Client: The target is a DNA-binding helix-turn-helix protein, possibly just one domain of it, with this sequence: MQNIVEFIKEEMSNRGMTYDLLAEKAGTTRQNLWTKLNKNTRPNFETVRKILAALDYDLVVEKKKGAADPGEKEIADFFASTDEEQVSYECVQALFSTMGYSLELKTHKNEENVKQGIDNY

The starting minibinder is: SEYIRMTVDEAIKEVIRILRRKGFRQGAFTPLVEVADDEEHLEDLIADLSDEDRREARRAFRRIKGQ

This is the structural model for those sequences.
């Protein structure tokens, strides 16, 4: 699965959207947005959600019906590798994945299920 | 469909309940705080937790979000 920052940059390119326009839609400055996408490799959840909303994406979570409960070793390994105060979109995404969920994108333009890195028609 | 779709809020509440049931306390509230936009949103997310857990979540929120 593609890194969320890489996905955002690809979406900007595919739409011909400038940093100025995306920043305006996300309620920030061009310089702040550029820094978040080019100098910050681990943006926090709130930042990612605001940028995705400006691109007409909502975050949703999916769980496969009948999936087994997550293994306690996998959960323990996740928390052992994670600083208690570390906050990032990737950390939240990794927790969901560890627990047997998937953090997915849903476009405002249609009702189809969305996945990170998937665009809609 | 083979999948259950839920909001981020619904999912994080379920994840926290599972983590608490399995005895994972430390670090479990950081993702909750990440998801919460403000104190009102936090209170909704933690409404079903014990008094002790709610207090711990509020402390984490202040520490991380700078209340």
């Amino acid at each position: 699965m593609q890194n969320i920052v890489e996905f955002i940059k690809e979406e900007m390119s595919n739409r011909g959207m400038t940093y100025d326009l995306l920043a305006e839609k996300a309620g920030t400055t061009r310089q702040n947005l550029w820094t978040k996408l080019n100098k910050n490799t681990r943006p926090n959840f709130e930042t990612v959600r605001k940028i995705l909303a400006a691109l007409d994406y909502d975050l949703v979570v999916e769980k496969k019906k009948g999936a087994a409960d997550p293994g306690e070793k996998e959960i323990a390994d996740f928390f052992a590798s994670t600083d208690e105060e570390q906050v990032s979109y990737e950390c939240v995404q990794a927790l969901f994945s560890t627990m047997g969920y998937s953090l997915e994108l849903k476009t405002h333009k249609n009702e189809e299920n969305v996945k990170q890195g998937i665009d809609n028609y | 469909s083979e999948y259950i779709r839920m909001t981020v809020d619904e999912a994080i509440k379920e994840v926290i309940r599972i983590l608490r049931r399995k005895g994972f306390r430390q670090g479990a509230f950081t993702p909750l705080v990440e998801v919460a936009d403000d104190e009102e949103h936090l209170e909704d997310l933690i409404a079903d937790l014990s008094d002790e857990d709610r207090r711990e979540a509020r402390r984490a929120f202040r520490r991380i979000k700078g209340q």

Consultant: All structures and binding effects here are computed rather than measured, and may be mistaken.

Client: How is binding affected by changing the binder's Ala11 to Trp?

Consultant: Very negatively, the prediction says. Ala11, in the binder's first helix, sits against the target's Val61 and Phe96, and with Trp no reliable binding arrangement emerges. The bulky indole probably cannot fit where a methyl group does.

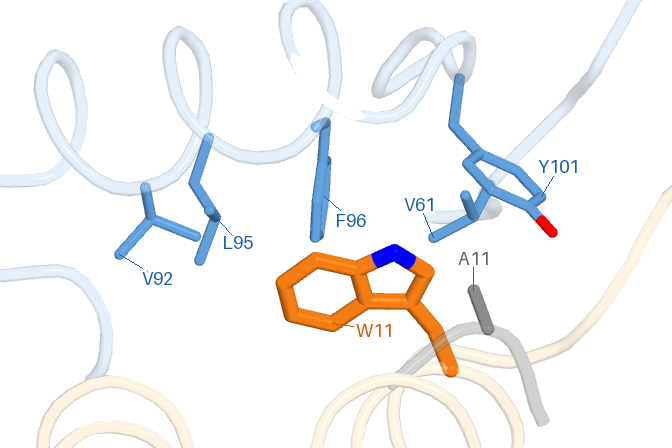
Ala11 to Trp near target Val61, Leu95 and Phe96, with the old side chain gray, the new one orange and target residues blue. These views use one predicted model apiece and draw its polar contacts as dashes; a bond that most other predictions lack is treated as absent in the text.

Client: Compare the Glu14 to Pro variant with the parent sequence, our best design so far. Which binds more tightly?

Consultant: The parent, by a wide predicted margin. Its Glu14 forms a salt bridge with target Lys63 and both hydrogen-bonds to and rests against target Tyr101. The variant finds no dependable placement. Proline removes the charge and lacks a backbone NH, so it may also distort the first helix.

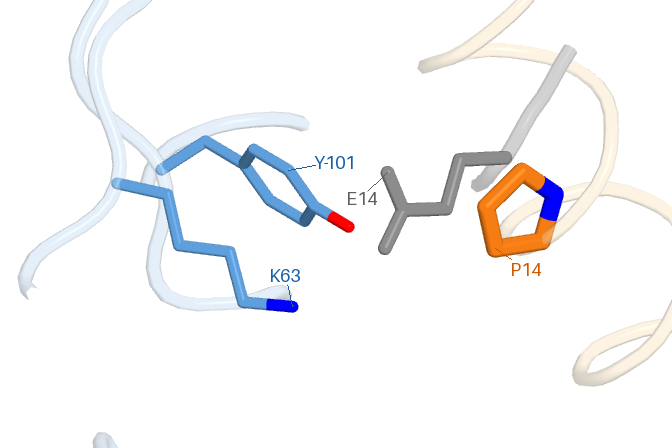
Glu14 to Pro, overlaid on the parent's pose, with target Lys63 and Tyr101.

Client: Were the binder to carry Glu14 to Gln, how would it fare?

Consultant: Likely far worse than the parent. Gln14 makes no lasting contact, the binder shifts, and its Arg5, Met6 and Phe24 lose contacts with target Asn113, Tyr101 and Phe79, respectively. Gln is close to Glu in size and suits helices, so the missing negative charge is a plausible cause.

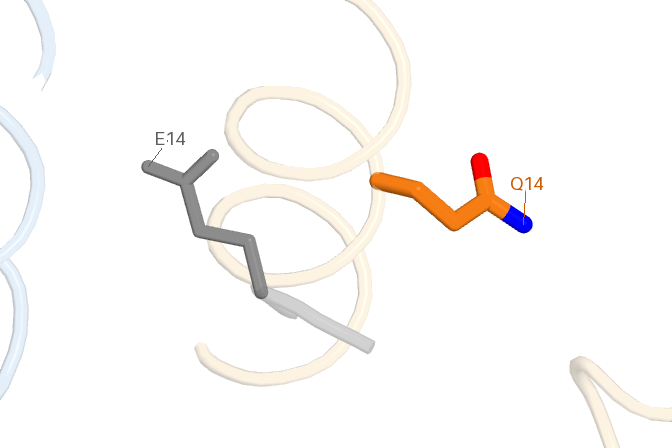
Glu14 to Gln, with the old binder overlaid on the new pose.

Client: If Leu42 to Phe were adopted, would it be worth keeping?

Consultant: Yes, predicted binding improves, and this variant becomes the parent sequence. Neither residue, in the binder's third helix, touches the target consistently. Elsewhere, binder Gln26 gains a hydrogen bond to target Glu84, while binder Arg5 loses one to target Asn113. The ring may alter the binder's own packing, but the contacts leave the gain unexplained.

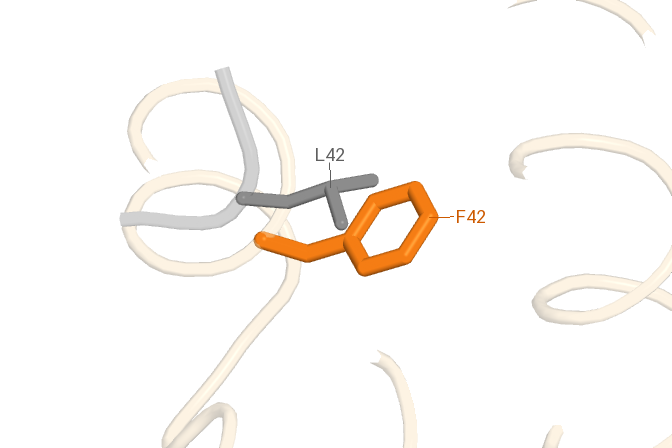
Leu42 to Phe, with no target residue near enough to show.

Client: What does Ile4 to Glu do to the strength of the complex?

Consultant: It weakens it in the model. Both residues, on the binder's short strand, make a backbone hydrogen bond with target Lys63 and lie against target Lys65. An acid might seem suited to those neighbors, but no salt bridge appears. Ile probably does better because it favors strands and can cover the nonpolar stem of a lysine.

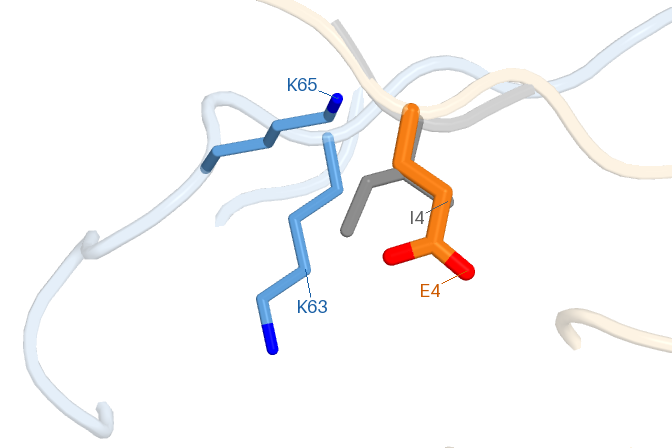
Ile4 to Glu beside target Lys63 and Lys65.

Client: How does binding respond to Ala11 to Glu?

Consultant: It is predicted to fall sharply. The fit of Ala11 against target Val61 and Phe96 gives way to a complex with no well-defined arrangement. Glu presumably crowds the site and also puts a charge among hydrophobic groups.

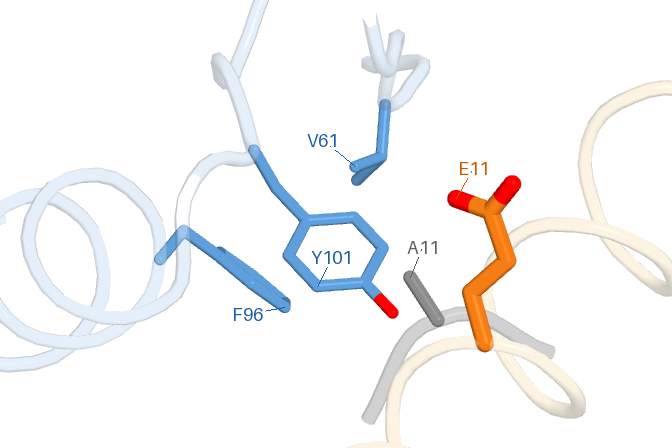
Ala11 to Glu, overlaid on the parent's pose, with target Val61, Phe96 and Tyr101.

Client: Which binds more tightly, the Glu2 to Val variant or the parent sequence?

Consultant: The parent is expected to, by far. Glu2, in the binder's opening loop, pairs its backbone with that of target Lys65, whereas Val2 has no stable contact. Binder Lys22 also leaves target Ile75, and the bond from binder Gln26 to target Glu84 disappears. An acidic side chain may help hold this end near the target's lysines, although the modelled bond involves only backbone.

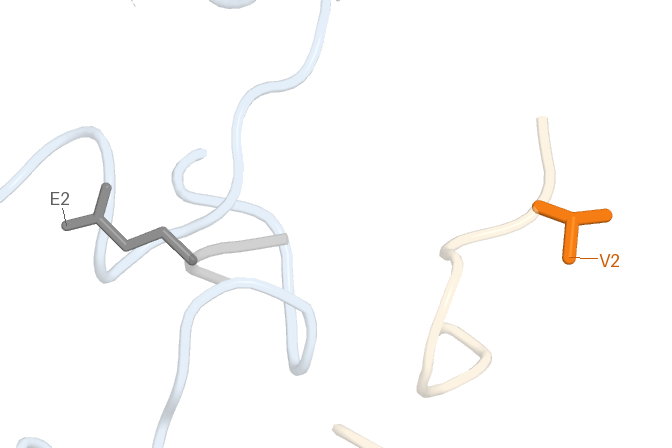
Glu2 to Val, with the old binder overlaid on the new pose.

Client: How would a binder carrying His41 to Asp fare?

Consultant: Likely much worse than the parent. His41, in the third helix, only grazes target Arg49, and Asp41 makes no persistent contact. Binder Asp9 gains a salt bridge to Arg49, but binder Glu34 loses its packing and hydrogen bond with target Phe45, and binder Gln26 lets go of target Glu84. The harm appears indirect, and a new salt bridge does not offset it.

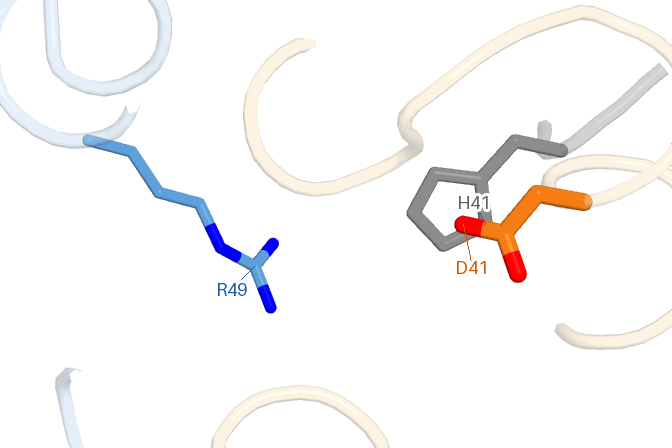
His41 to Asp near target Arg49.

Client: Would Val8 to His be worth keeping for binding?

Consultant: No, computed binding declines steeply. Val8, in the first helix, nestles against target Phe45 and Leu59, while the His variant has no convincing docked position. A larger, polar ring probably suits that greasy patch poorly.

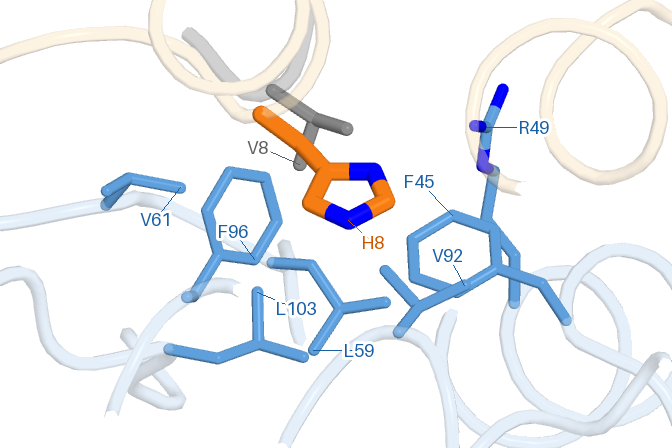
Val8 to His, overlaid on the parent's pose, with target residues including Phe45, Leu59 and Phe96.

Client: What does Glu34 to Lys do to the complex?

Consultant: The prediction is that it strengthens it, so this becomes the parent sequence, with Phe42 retained. Glu34, in the second helix, touches target Asn44, Phe45, Val87, Ser88 and Val92, and hydrogen-bonds to the backbones of Phe45 and Ser88. Lys34 instead bonds to the backbones of target Glu84 and Gln86 and lies along Val87 and Cys91. Its amine can donate to carbonyl oxygens, and a positive charge plausibly suits this acidic loop.

Client: Does the rest of the interface change with it?

Consultant: Yes, and that may contribute. Binder Asp9 gains a salt bridge to target Arg49, while binder Ile64 and Lys65 reach target Glu85 and Val87. Binder Met6 and Val15 lose their packing with target Val61 and Leu95, and the bond from binder Gln26 to target Glu84 goes.

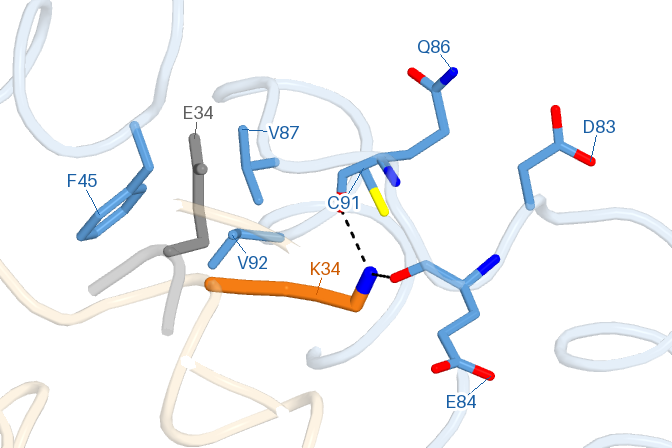
Glu34 to Lys with target residues including Phe45, Glu84, Gln86, Val87 and Cys91.

Client: How is binding affected by Ile4 to Val?

Consultant: Hardly at all in the model, so the parent stays. Val keeps the backbone bond to target Lys63 and the contact with target Lys65, and binder Met6 regains its packing with target Val61. Val, like Ile, is nonpolar and branched next to the backbone, which may be what Glu lacks here.

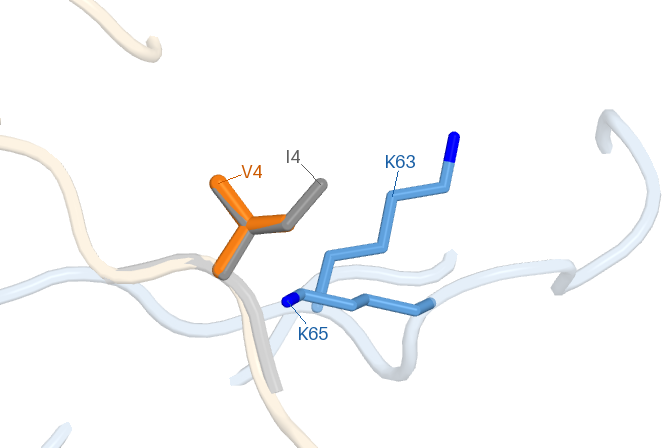
Ile4 to Val beside target Lys63 and Lys65.

Client: Compare the Ala36 to Thr variant with the parent sequence. Which holds the target more tightly?

Consultant: The parent, and the predicted gap is large. Either residue, in the loop after the second helix, merely brushes target Glu46. Binder Met6 regains target Val61, but binder Ile64 and Lys65 lose target Glu85 and Val87. Branching may disturb the loop, though the local contacts don't account for so large a drop.

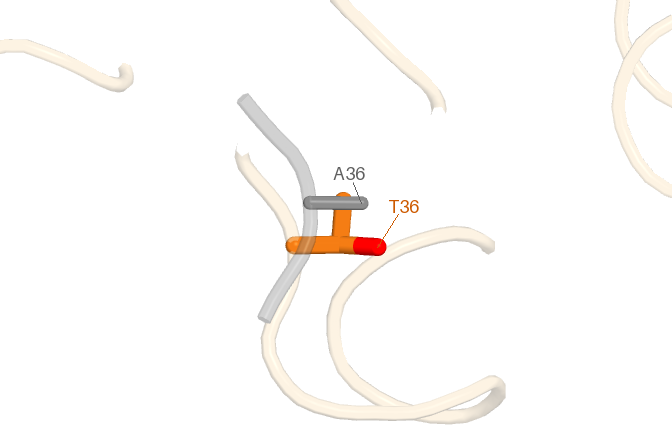
Ala36 to Thr, with no target residue near enough to show.

Client: Were the binder to carry Glu14 to Asp, how would it do?

Consultant: Likely on par with the parent, which we keep. In this parent Glu14 only skims target Tyr101, as does Asp. Binder Met6, Ala11 and Val35 pick up contacts with target Val61, Tyr101 and Arg49, to no clear predicted benefit. Set beside Gln and Pro, this suggests that charge matters more than length, though those trials use an earlier parent that has the salt bridge to target Lys63.

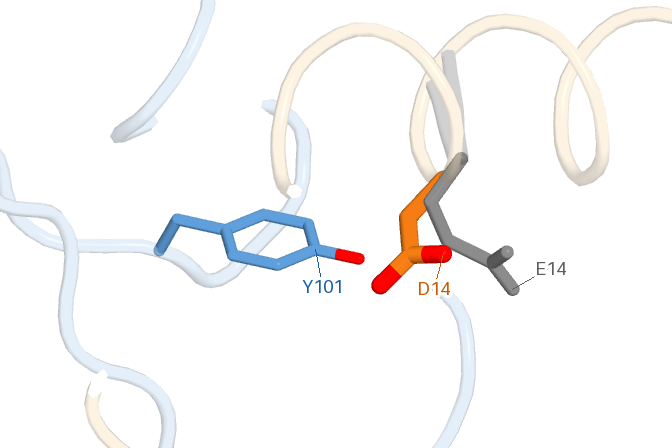
Glu14 to Asp beside target Tyr101.

Client: If Pro31 to Met were adopted, would it be worth keeping?

Consultant: No, predicted binding drops greatly. Pro31, in the second helix, rests on target Leu95, and Met extends to Phe78, Phe79 and Val87 as well. Binder Met6, Val15 and Phe24 also gain contacts. However, binder Val8 loses target Phe96, Lys22 loses target Ile75, and Lys34 loses its bond to target Gln86. The longer side chain may reseat the binder, or proline's rigidity may be needed; more contact need not mean a better fit.

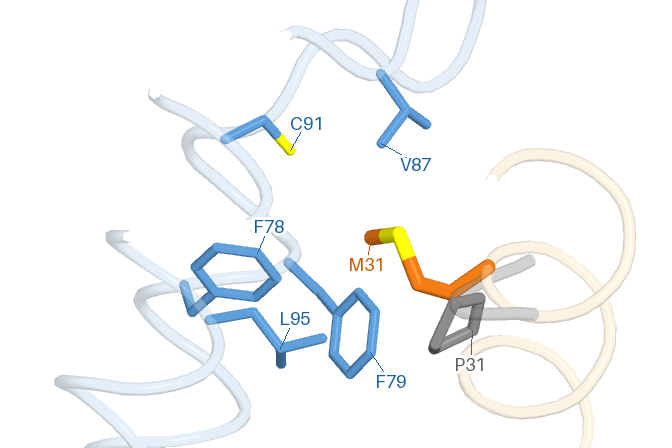
Pro31 to Met with target Phe78, Phe79, Val87, Cys91 and Leu95.

Client: What does Ala11 to Val do to the strength of the complex?

Consultant: It weakens it severely in the prediction. Where Ala fits against target Val61 and Phe96, Val yields no trustworthy bound structure. With Trp and Glu giving the same result, the simplest reading is that there is no room for even a modest, hydrophobic enlargement.

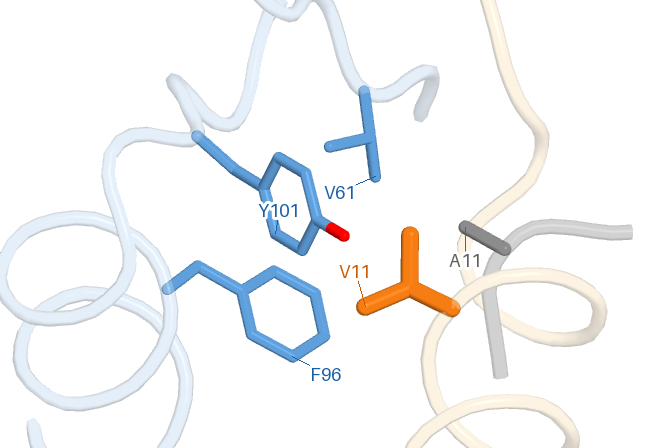
Ala11 to Val near target Val61, Phe96 and Tyr101.

Client: And how does Glu2 to Asp affect binding?

Consultant: It doesn't, really, according to the model, so the parent stands. Asp preserves the backbone pairing with target Lys65 that Val loses, consistent with a preference for an acidic or at least polar residue.

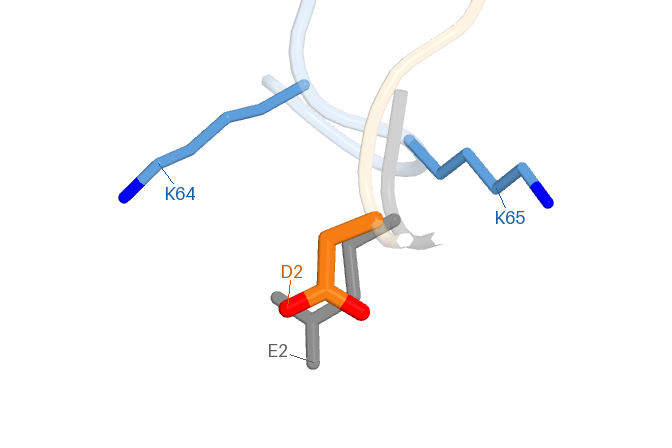
Glu2 to Asp beside target Lys64 and Lys65.

Client: Which design is best overall?

Consultant: The one with two substitutions, Leu42 to Phe and Glu34 to Lys. It has a confidently modelled interface and is predicted to bind far better than the start: SEYIRMTVDEAIKEVIRILRRKGFRQGAFTPLVKVADDEEHFEDLIADLSDEDRREARRAFRRIKGQ

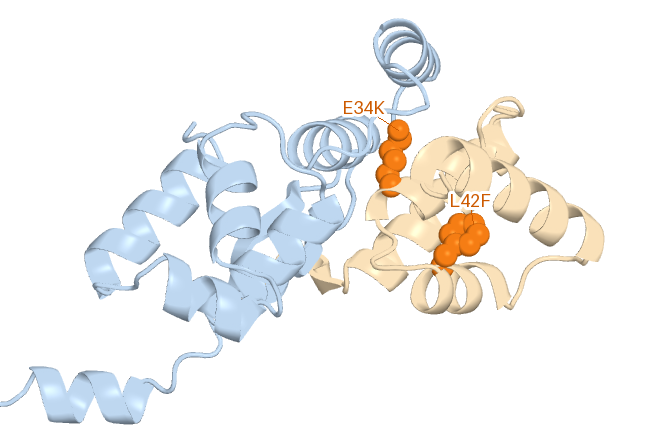
The final complex, with the target pale blue, the binder pale orange and side chains that differ from the start as orange spheres.

Client: So what does this target want from a binder?

Consultant: The predictions favor a short strand that pairs with the backbone of target Val61, Lys63 and Lys65, with an acid at binder position 2 and Ile or Val at 4. They also favor a close hydrophobic fit from the first helix: Val8 against target Phe45 and Leu59, and tiny Ala11 against target Val61 and Phe96. Binder Ile12, Val15, Ile18 and Leu19 extend that surface across target Phe96, Met99 and Phe79, though no trial varies them.

Around this core, the models prefer an acid at binder position 14, Pro31 on target Leu95, Lys34 reaching the backbone of target Glu84 and Gln86, and Phe42 away from the interface. They disfavor enlarging Ala11, a polar ring at 8, Val at 2, Glu at 4, Gln or Pro at 14, and Met at 31. Ala36 and His41 also look best kept, since Thr and Asp there carry large predicted costs despite scarcely meeting the target.